Q: The target is an ABM domain-containing protein from Cyanophyceae: MKQQTNTVEVPIVLSGRYKIKPDKRERFLELAHLGVESSRAEVGNISYSFYEEAGTPNSFIYFEEWKSREALVEHLKQPYVTPLLKEFSQLVDGEADVRVYDIHSLTYGLPM

The starting design is a 90-residue minibinder: SDNELSSTDRNDLRLFLELLQIFARAPSTTAEMYTEAGDRFLGEYTNESLAHYIRKARIAIRDRSDDPSLVEAARELIVTAKRVQRANRQ

Structure prediction before any mutation:
Amino acid sequence: MKQQTNTVEVPIVLSGRYKIKPDKRERFLELAHLGVESSRAEVGNISYSFYEEAGTPNSFIYFEEWKSREALVEHLKQPYVTPLLKEFSQLVDGEADVRVYDIHSLTYGLPM
Amino acid sequence: SDNELSSTDRNDLRLFLELLQIFARAPSTTAEMYTEAGDRFLGEYTNESLAHYIRKARIAIRDRSDDPSLVEAARELIVTAKRVQRANRQ
């Protein structure tokens, strides 16, 4: 049985995996915290956080939820974003892994 | 070296394309909005810096045919960067 779920406006998910150059860790954390604060203040943002992988120093993942693709577009237009992204590219060791997930549906909580 | 493609160079090319693809896949984005987005992302660079990125994009096209997404990113960057350079000279 699948009852009607609490279907809401379909969000978009963005993840970014970054290995940060060890000598750039402090600068990365400064920029990352500013990015979190500013991004969470946007009306279109559902969540915005970054995490360091346990046991693997300087390996970070960002997890971002935006109310819609248009909300993510509006985020990318903000004046603070482009400079952050350009500086982040200088801090990354190796290749960044950025993914955008189009969500088919969203159900809050465990359905069972 | 200046005749090689670093991981930073690849990240820069991919970032450009990935950001543009976010715009391209939004239902409300027009062709004009897509063009403006690319111009805005590169518009903060000097013409000298844009020339640098064009050189790196050409290296990617020359050397990385094994990576079609990177080559796509490089081609898109060249088109946009040249458009921005022309606008800057006016």

How does it sit on the target?

A: The structures and binding effects here are all computed predictions, plausible but unmeasured. On the binder's first helix, I22 and F23 cover a patch formed by target L72, V73, L76, K77 and V100. Binder N11 hydrogen-bonds to the backbone of target G94 and A96, and R10 pairs with target E95. After the second helix, binder E44 and Y45 meet target K86.

Q: How would you categorise D to V at position 12 with E to V at position 44?

A: Strongly affinity-enhancing, by prediction. On the first helix, position 12 gives up a hydrogen bond to target S89. Loop position 44 trades its salt bridge with target K86 for packing against T82, P83 and K86, plus a backbone hydrogen bond to K86. Binder F41 gains contact with target L76, while L15 loses its packing against target L85. The new packing may outweigh the lost polar bonds, though neither substitution can be credited alone. This design becomes the template.

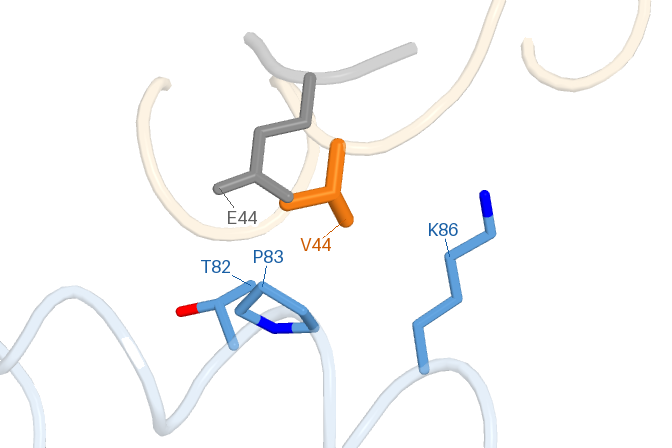
E to V at position 44 beside target T82, P83 and K86, with the old side chain gray, the new one orange and target residues blue. Here and below, any dashes link polar atoms that lie close in one sampled model; the text follows the consensus of the predictions, so the two can differ.

Q: Does L to F at position 19 with P to I at position 27 enhance binding?

A: No, predicted binding drops sharply. In the template, first-helix L19 rests against target L76 and L85, and loop residue P27 grazes target E70. The variant cannot be placed reliably, so crowding at 19 or a loosened loop are only guesses. The template stays.

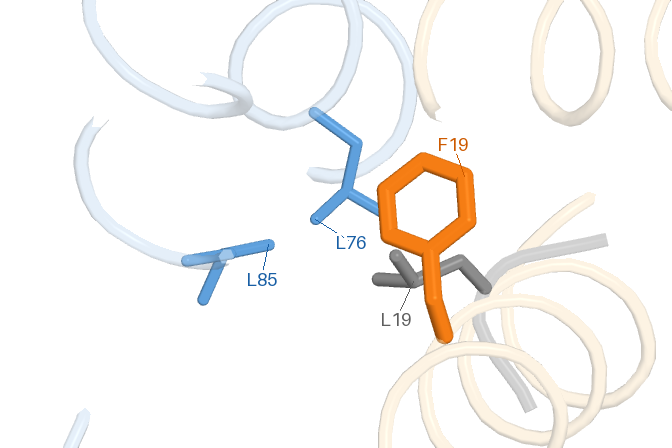
L to F at position 19, with target L76 and L85.

Q: Does R to I at position 10 favour or disfavour binding?

A: It is predicted to do neither. Isoleucine keeps this first-helix position against target E95 without the salt bridge, suggesting that the charge pair adds little. Binder F41 also loses contact with target L76. The template keeps R10.

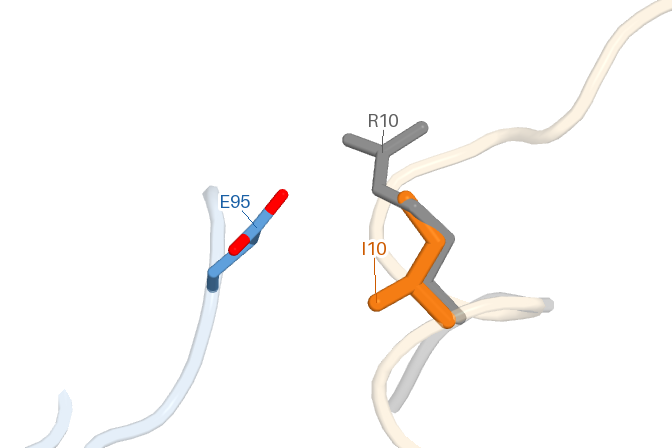
R to I at position 10, with target E95.

Q: How does binding shift, if at all, with S to E at position 49?

A: It shifts upward in the prediction. S49, on the third helix, has no steady target contact, whereas the longer, negative glutamate forms a salt bridge with target K86. That probably helps by replacing the partner K86 lost at binder position 44. This is the new template.

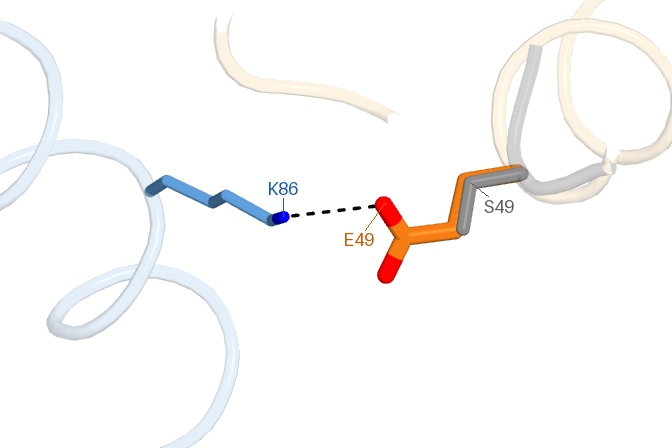
S to E at position 49, with target K86.

Q: Does binding rise after V to L at position 44 and Y to E at position 45?

A: No, it is expected to fall steeply. In the template, V44 fits against target T82, P83 and K86, and Y45 also leans on K86. No dependable bound arrangement emerges for the variant. The loop's packing may be disrupted, but either substitution could be responsible, and neither is kept.

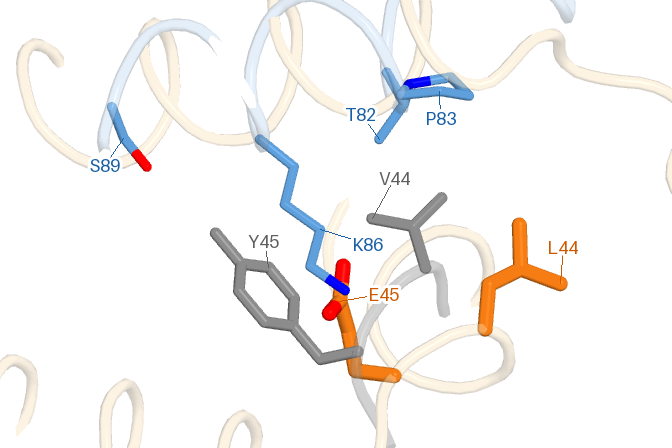
V to L at position 44 and Y to E at position 45, overlaid on the template's pose, with target T82, P83, K86 and S89.

Q: Is A to Y at position 26 affinity-enhancing, affinity-reducing or neutral?

A: Strongly affinity-reducing, as modelled. In the loop after the first helix, A26 sits against target R69. Tyrosine keeps that contact and adds packing and a hydrogen bond with target E70, but binder R25 loses its contact with R69. The bulky ring may unsettle the local fit, so the template keeps alanine.

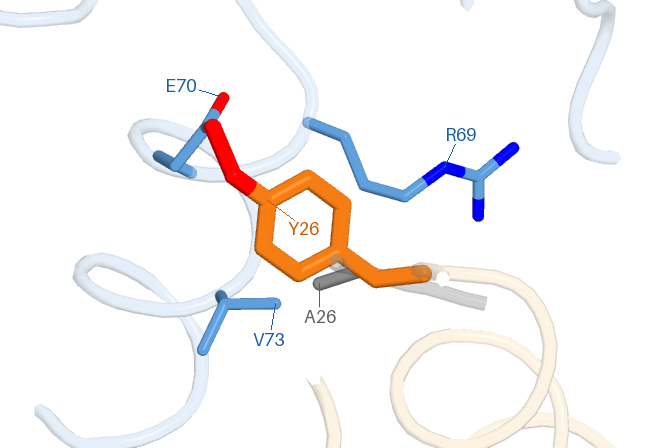
A to Y at position 26, with target R69, E70 and V73.

Q: Does Q to E at position 21 enhance binding?

A: No, predicted binding is essentially unaltered. Both side chains only brush target R69 from the first helix, so the added negative charge is probably too distant to help. The template is unchanged.

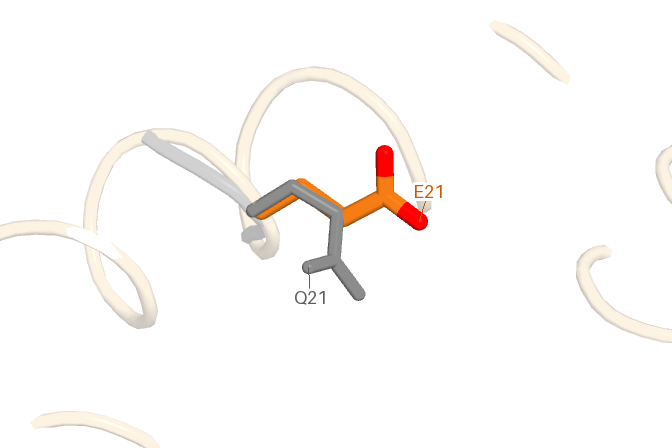
Q to E at position 21, with no target residue near enough to draw.

Q: Comment on whether E to L at position 18 favours binding.

A: It favours binding in the prediction. On the first helix, E18 hardly reaches target V98, while leucine packs against this strand residue. A nonpolar side chain likely suits valine better than a charged one, even though binder R10 and L19 lose packing against target E95 and L85, respectively. This design becomes the template.

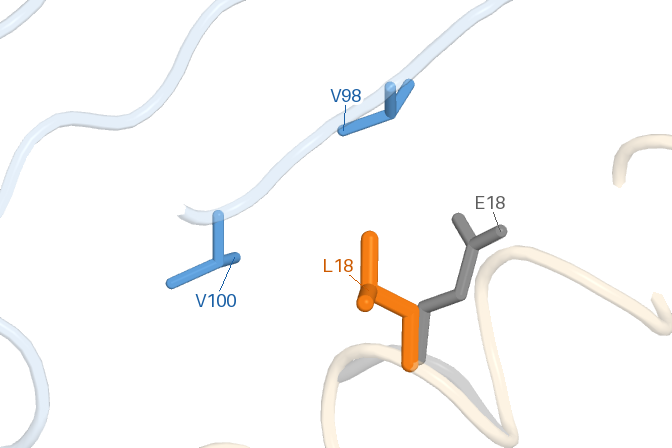
E to L at position 18, with target V98 and V100.

Q: Which way, if any, does binding shift with N to W at position 11 and S to T at position 28?

A: Predicted binding shifts downward. Tryptophan spreads over target Y18, S89, V92, E95 and A96, but forfeits asparagine's hydrogen bonds to the backbone of G94 and A96. Binder T8 and R10 gain contacts with target S89 and E95, and loop position 28 still only skims target E70. The lost hydrogen bonds are a plausible cause, though the substitutions are not separated. Both are left out.

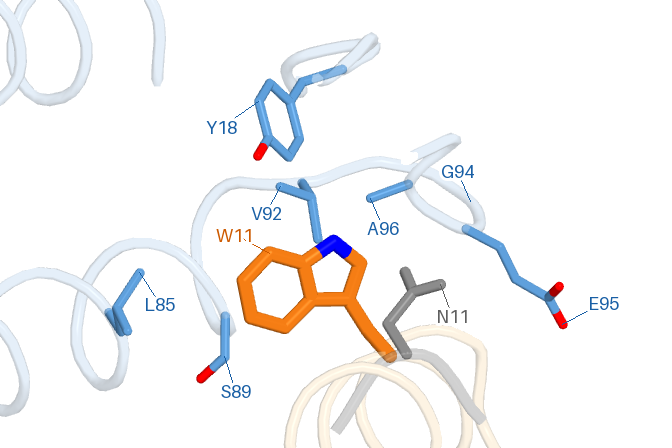
N to W at position 11, with target Y18, S89, V92, G94, E95 and A96.

Q: Determine whether binding rises after R to I at position 10 on the current template.

A: No, it is predicted to stay flat. Here R10 offers only a salt bridge to target E95, and isoleucine replaces it with packing, apparently an even exchange. R10 stays.

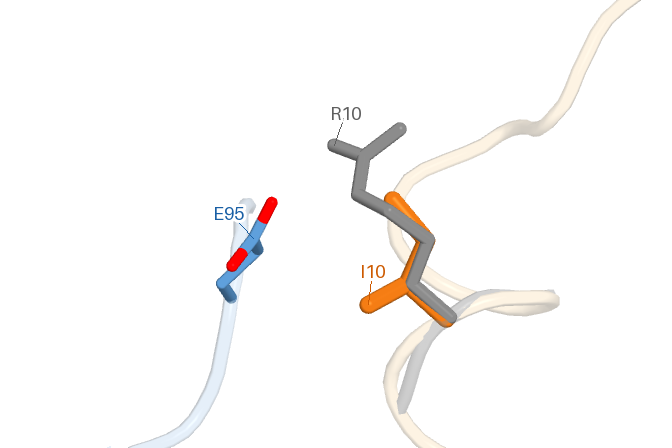
R to I at position 10, beside target E95.

Q: Categorise L to I at position 15 with I to V at position 22.

A: Affinity-neutral, as computed. On the first helix, L15 has only marginal contact with target L85, while I15 packs against target V98. The shorter V22 retains target L72, L76 and a backbone hydrogen bond to R69, but loses V100. The effects may cancel or both be small. The template stands.

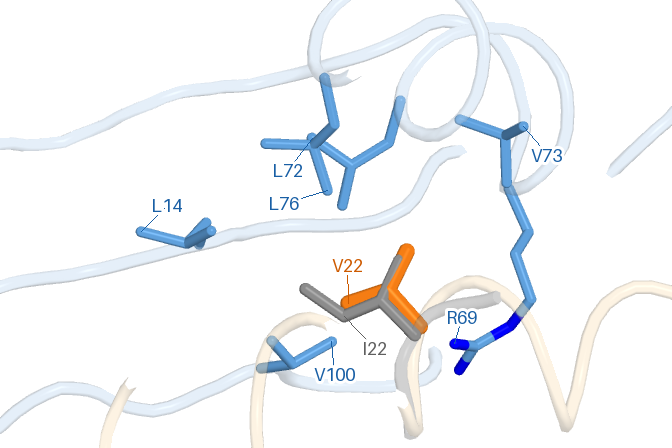
I to V at position 22, with target R69, L72, L76 and V100.

Q: Does I to K at position 22 with R to E at position 40 enhance binding?

A: No, it greatly reduces predicted binding. K22 still touches target L72 and V100 but loses L76 and the backbone hydrogen bond to R69. On the second helix, R40's packing against target K77 gives way to glancing contacts with K77 and T82. Binder N11 also loses packing against target A96. A charge in the nonpolar patch is probably costly, though position 40 may share the blame. Neither substitution carries forward.

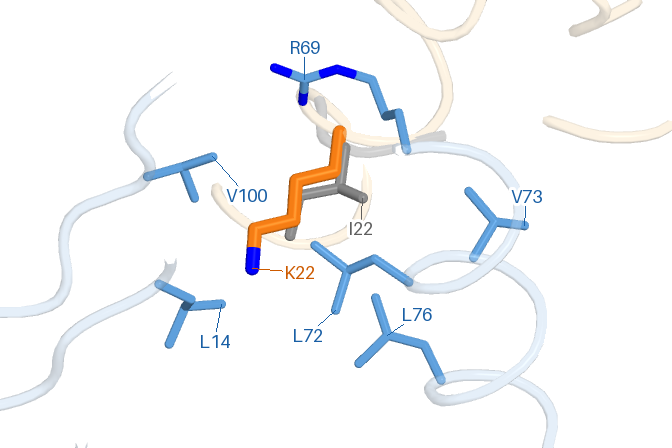
I to K at position 22, with target R69, L72, L76 and V100.

Q: Does A to S at position 26 favour or disfavour binding?

A: Neither, according to the prediction. Serine stays against target R69, and both it and binder S28 hydrogen-bond to target E70. These bonds may merely replace ones to water. Alanine remains.

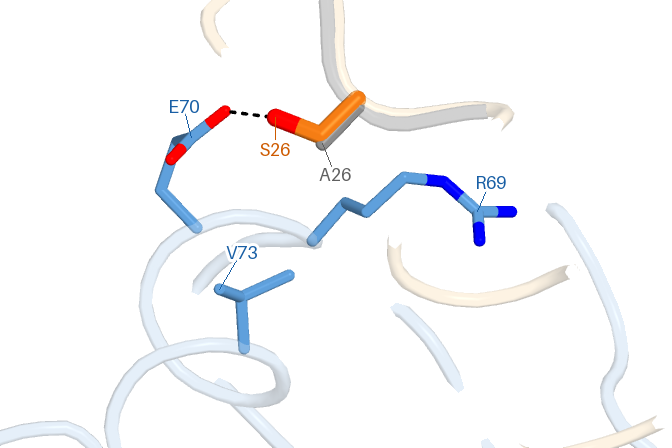
A to S at position 26, with target R69, E70 and V73.

Q: How does binding shift, if at all, with I to F at position 22 and V to Y at position 44?

A: Modelled binding shifts far downward. F22 adds packing against target R69 and V73, but binder F23 loses target L76 and A26 loses target R69. Y44 keeps target T82, P83 and the backbone hydrogen bond to K86, yet no longer packs against K86. Either ring may be too bulky for its site, and the template stays.

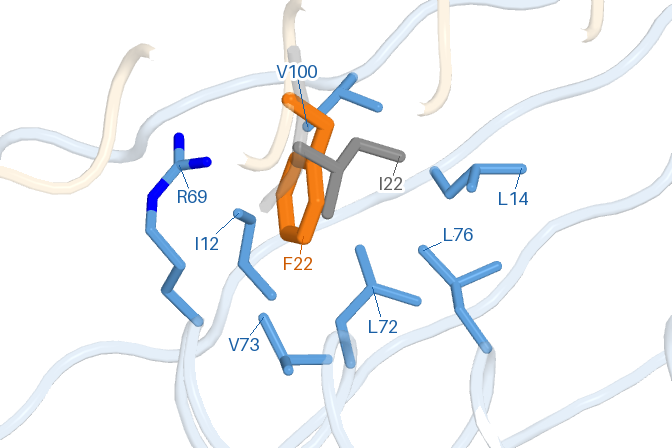
I to F at position 22, with target R69, L72, V73, L76 and V100.

Q: Does binding rise after A to Q at position 26?

A: No, predicted binding stays level. Glutamine keeps target R69 and also reaches V73. Its flexible chain may adapt where tyrosine's ring cannot, but it is not adopted.

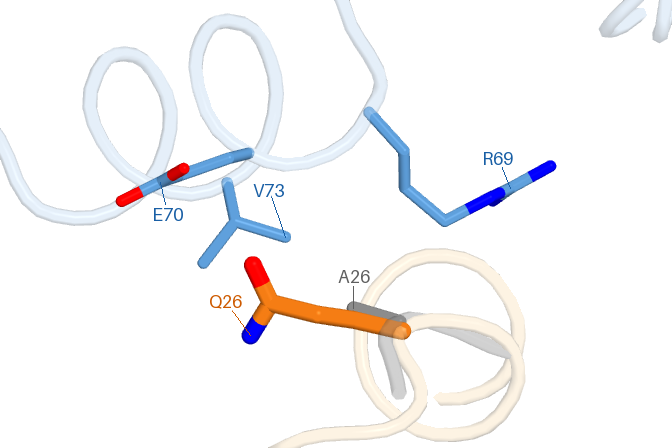
A to Q at position 26, with target R69, E70 and V73.

Q: How would you categorise S to H at position 28?

A: Affinity-neutral, by prediction. Either residue scarcely touches target E70, which probably leaves little to gain or lose. The template keeps serine.

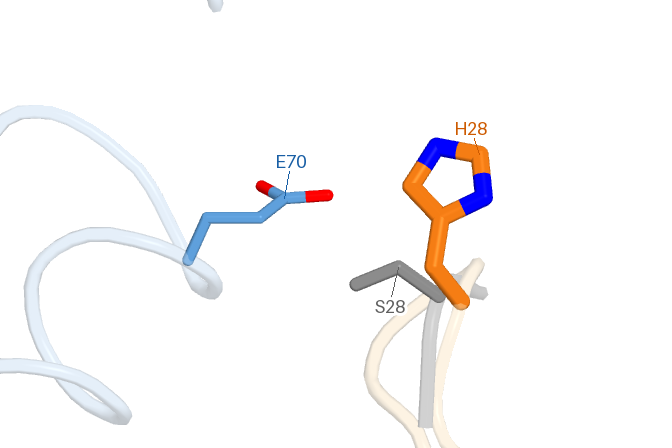
S to H at position 28, with target E70.

Q: Which design is best overall?

A: The template carrying V12, L18, V44 and E49, which has a confidently modelled interface and is predicted to bind far better than the start. Its sequence is: SDNELSSTDRNVLRLFLLLLQIFARAPSTTAEMYTEAGDRFLGVYTNEELAHYIRKARIAIRDRSDDPSLVEAARELIVTAKRVQRANRQ

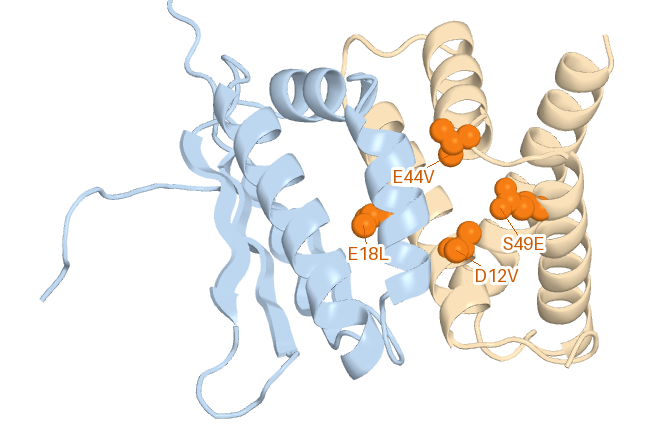
The final complex, with the target pale blue, the binder pale orange and side chains that differ from the start as orange spheres.

Q: What does this target want from a binder?

A: The predictions favour a nonpolar face on the first helix: L18 against target V98, and L19, I22 and F23 over the patch around target L76. They also favour N11 hydrogen-bonding to the target backbone, compact V44 and aromatic Y45 against target K86, and a negative E49 to pair with that lysine.

Binder positions 10, 21 and 28 tolerate the single substitutions tried, while 26 accepts alanine, serine or glutamine but not tyrosine. With less certainty, since they come in pairs, the predictions argue against lysine or phenylalanine at 22, tryptophan at 11, larger residues at 19 and 44, isoleucine at 27, and glutamate at 40 or 45.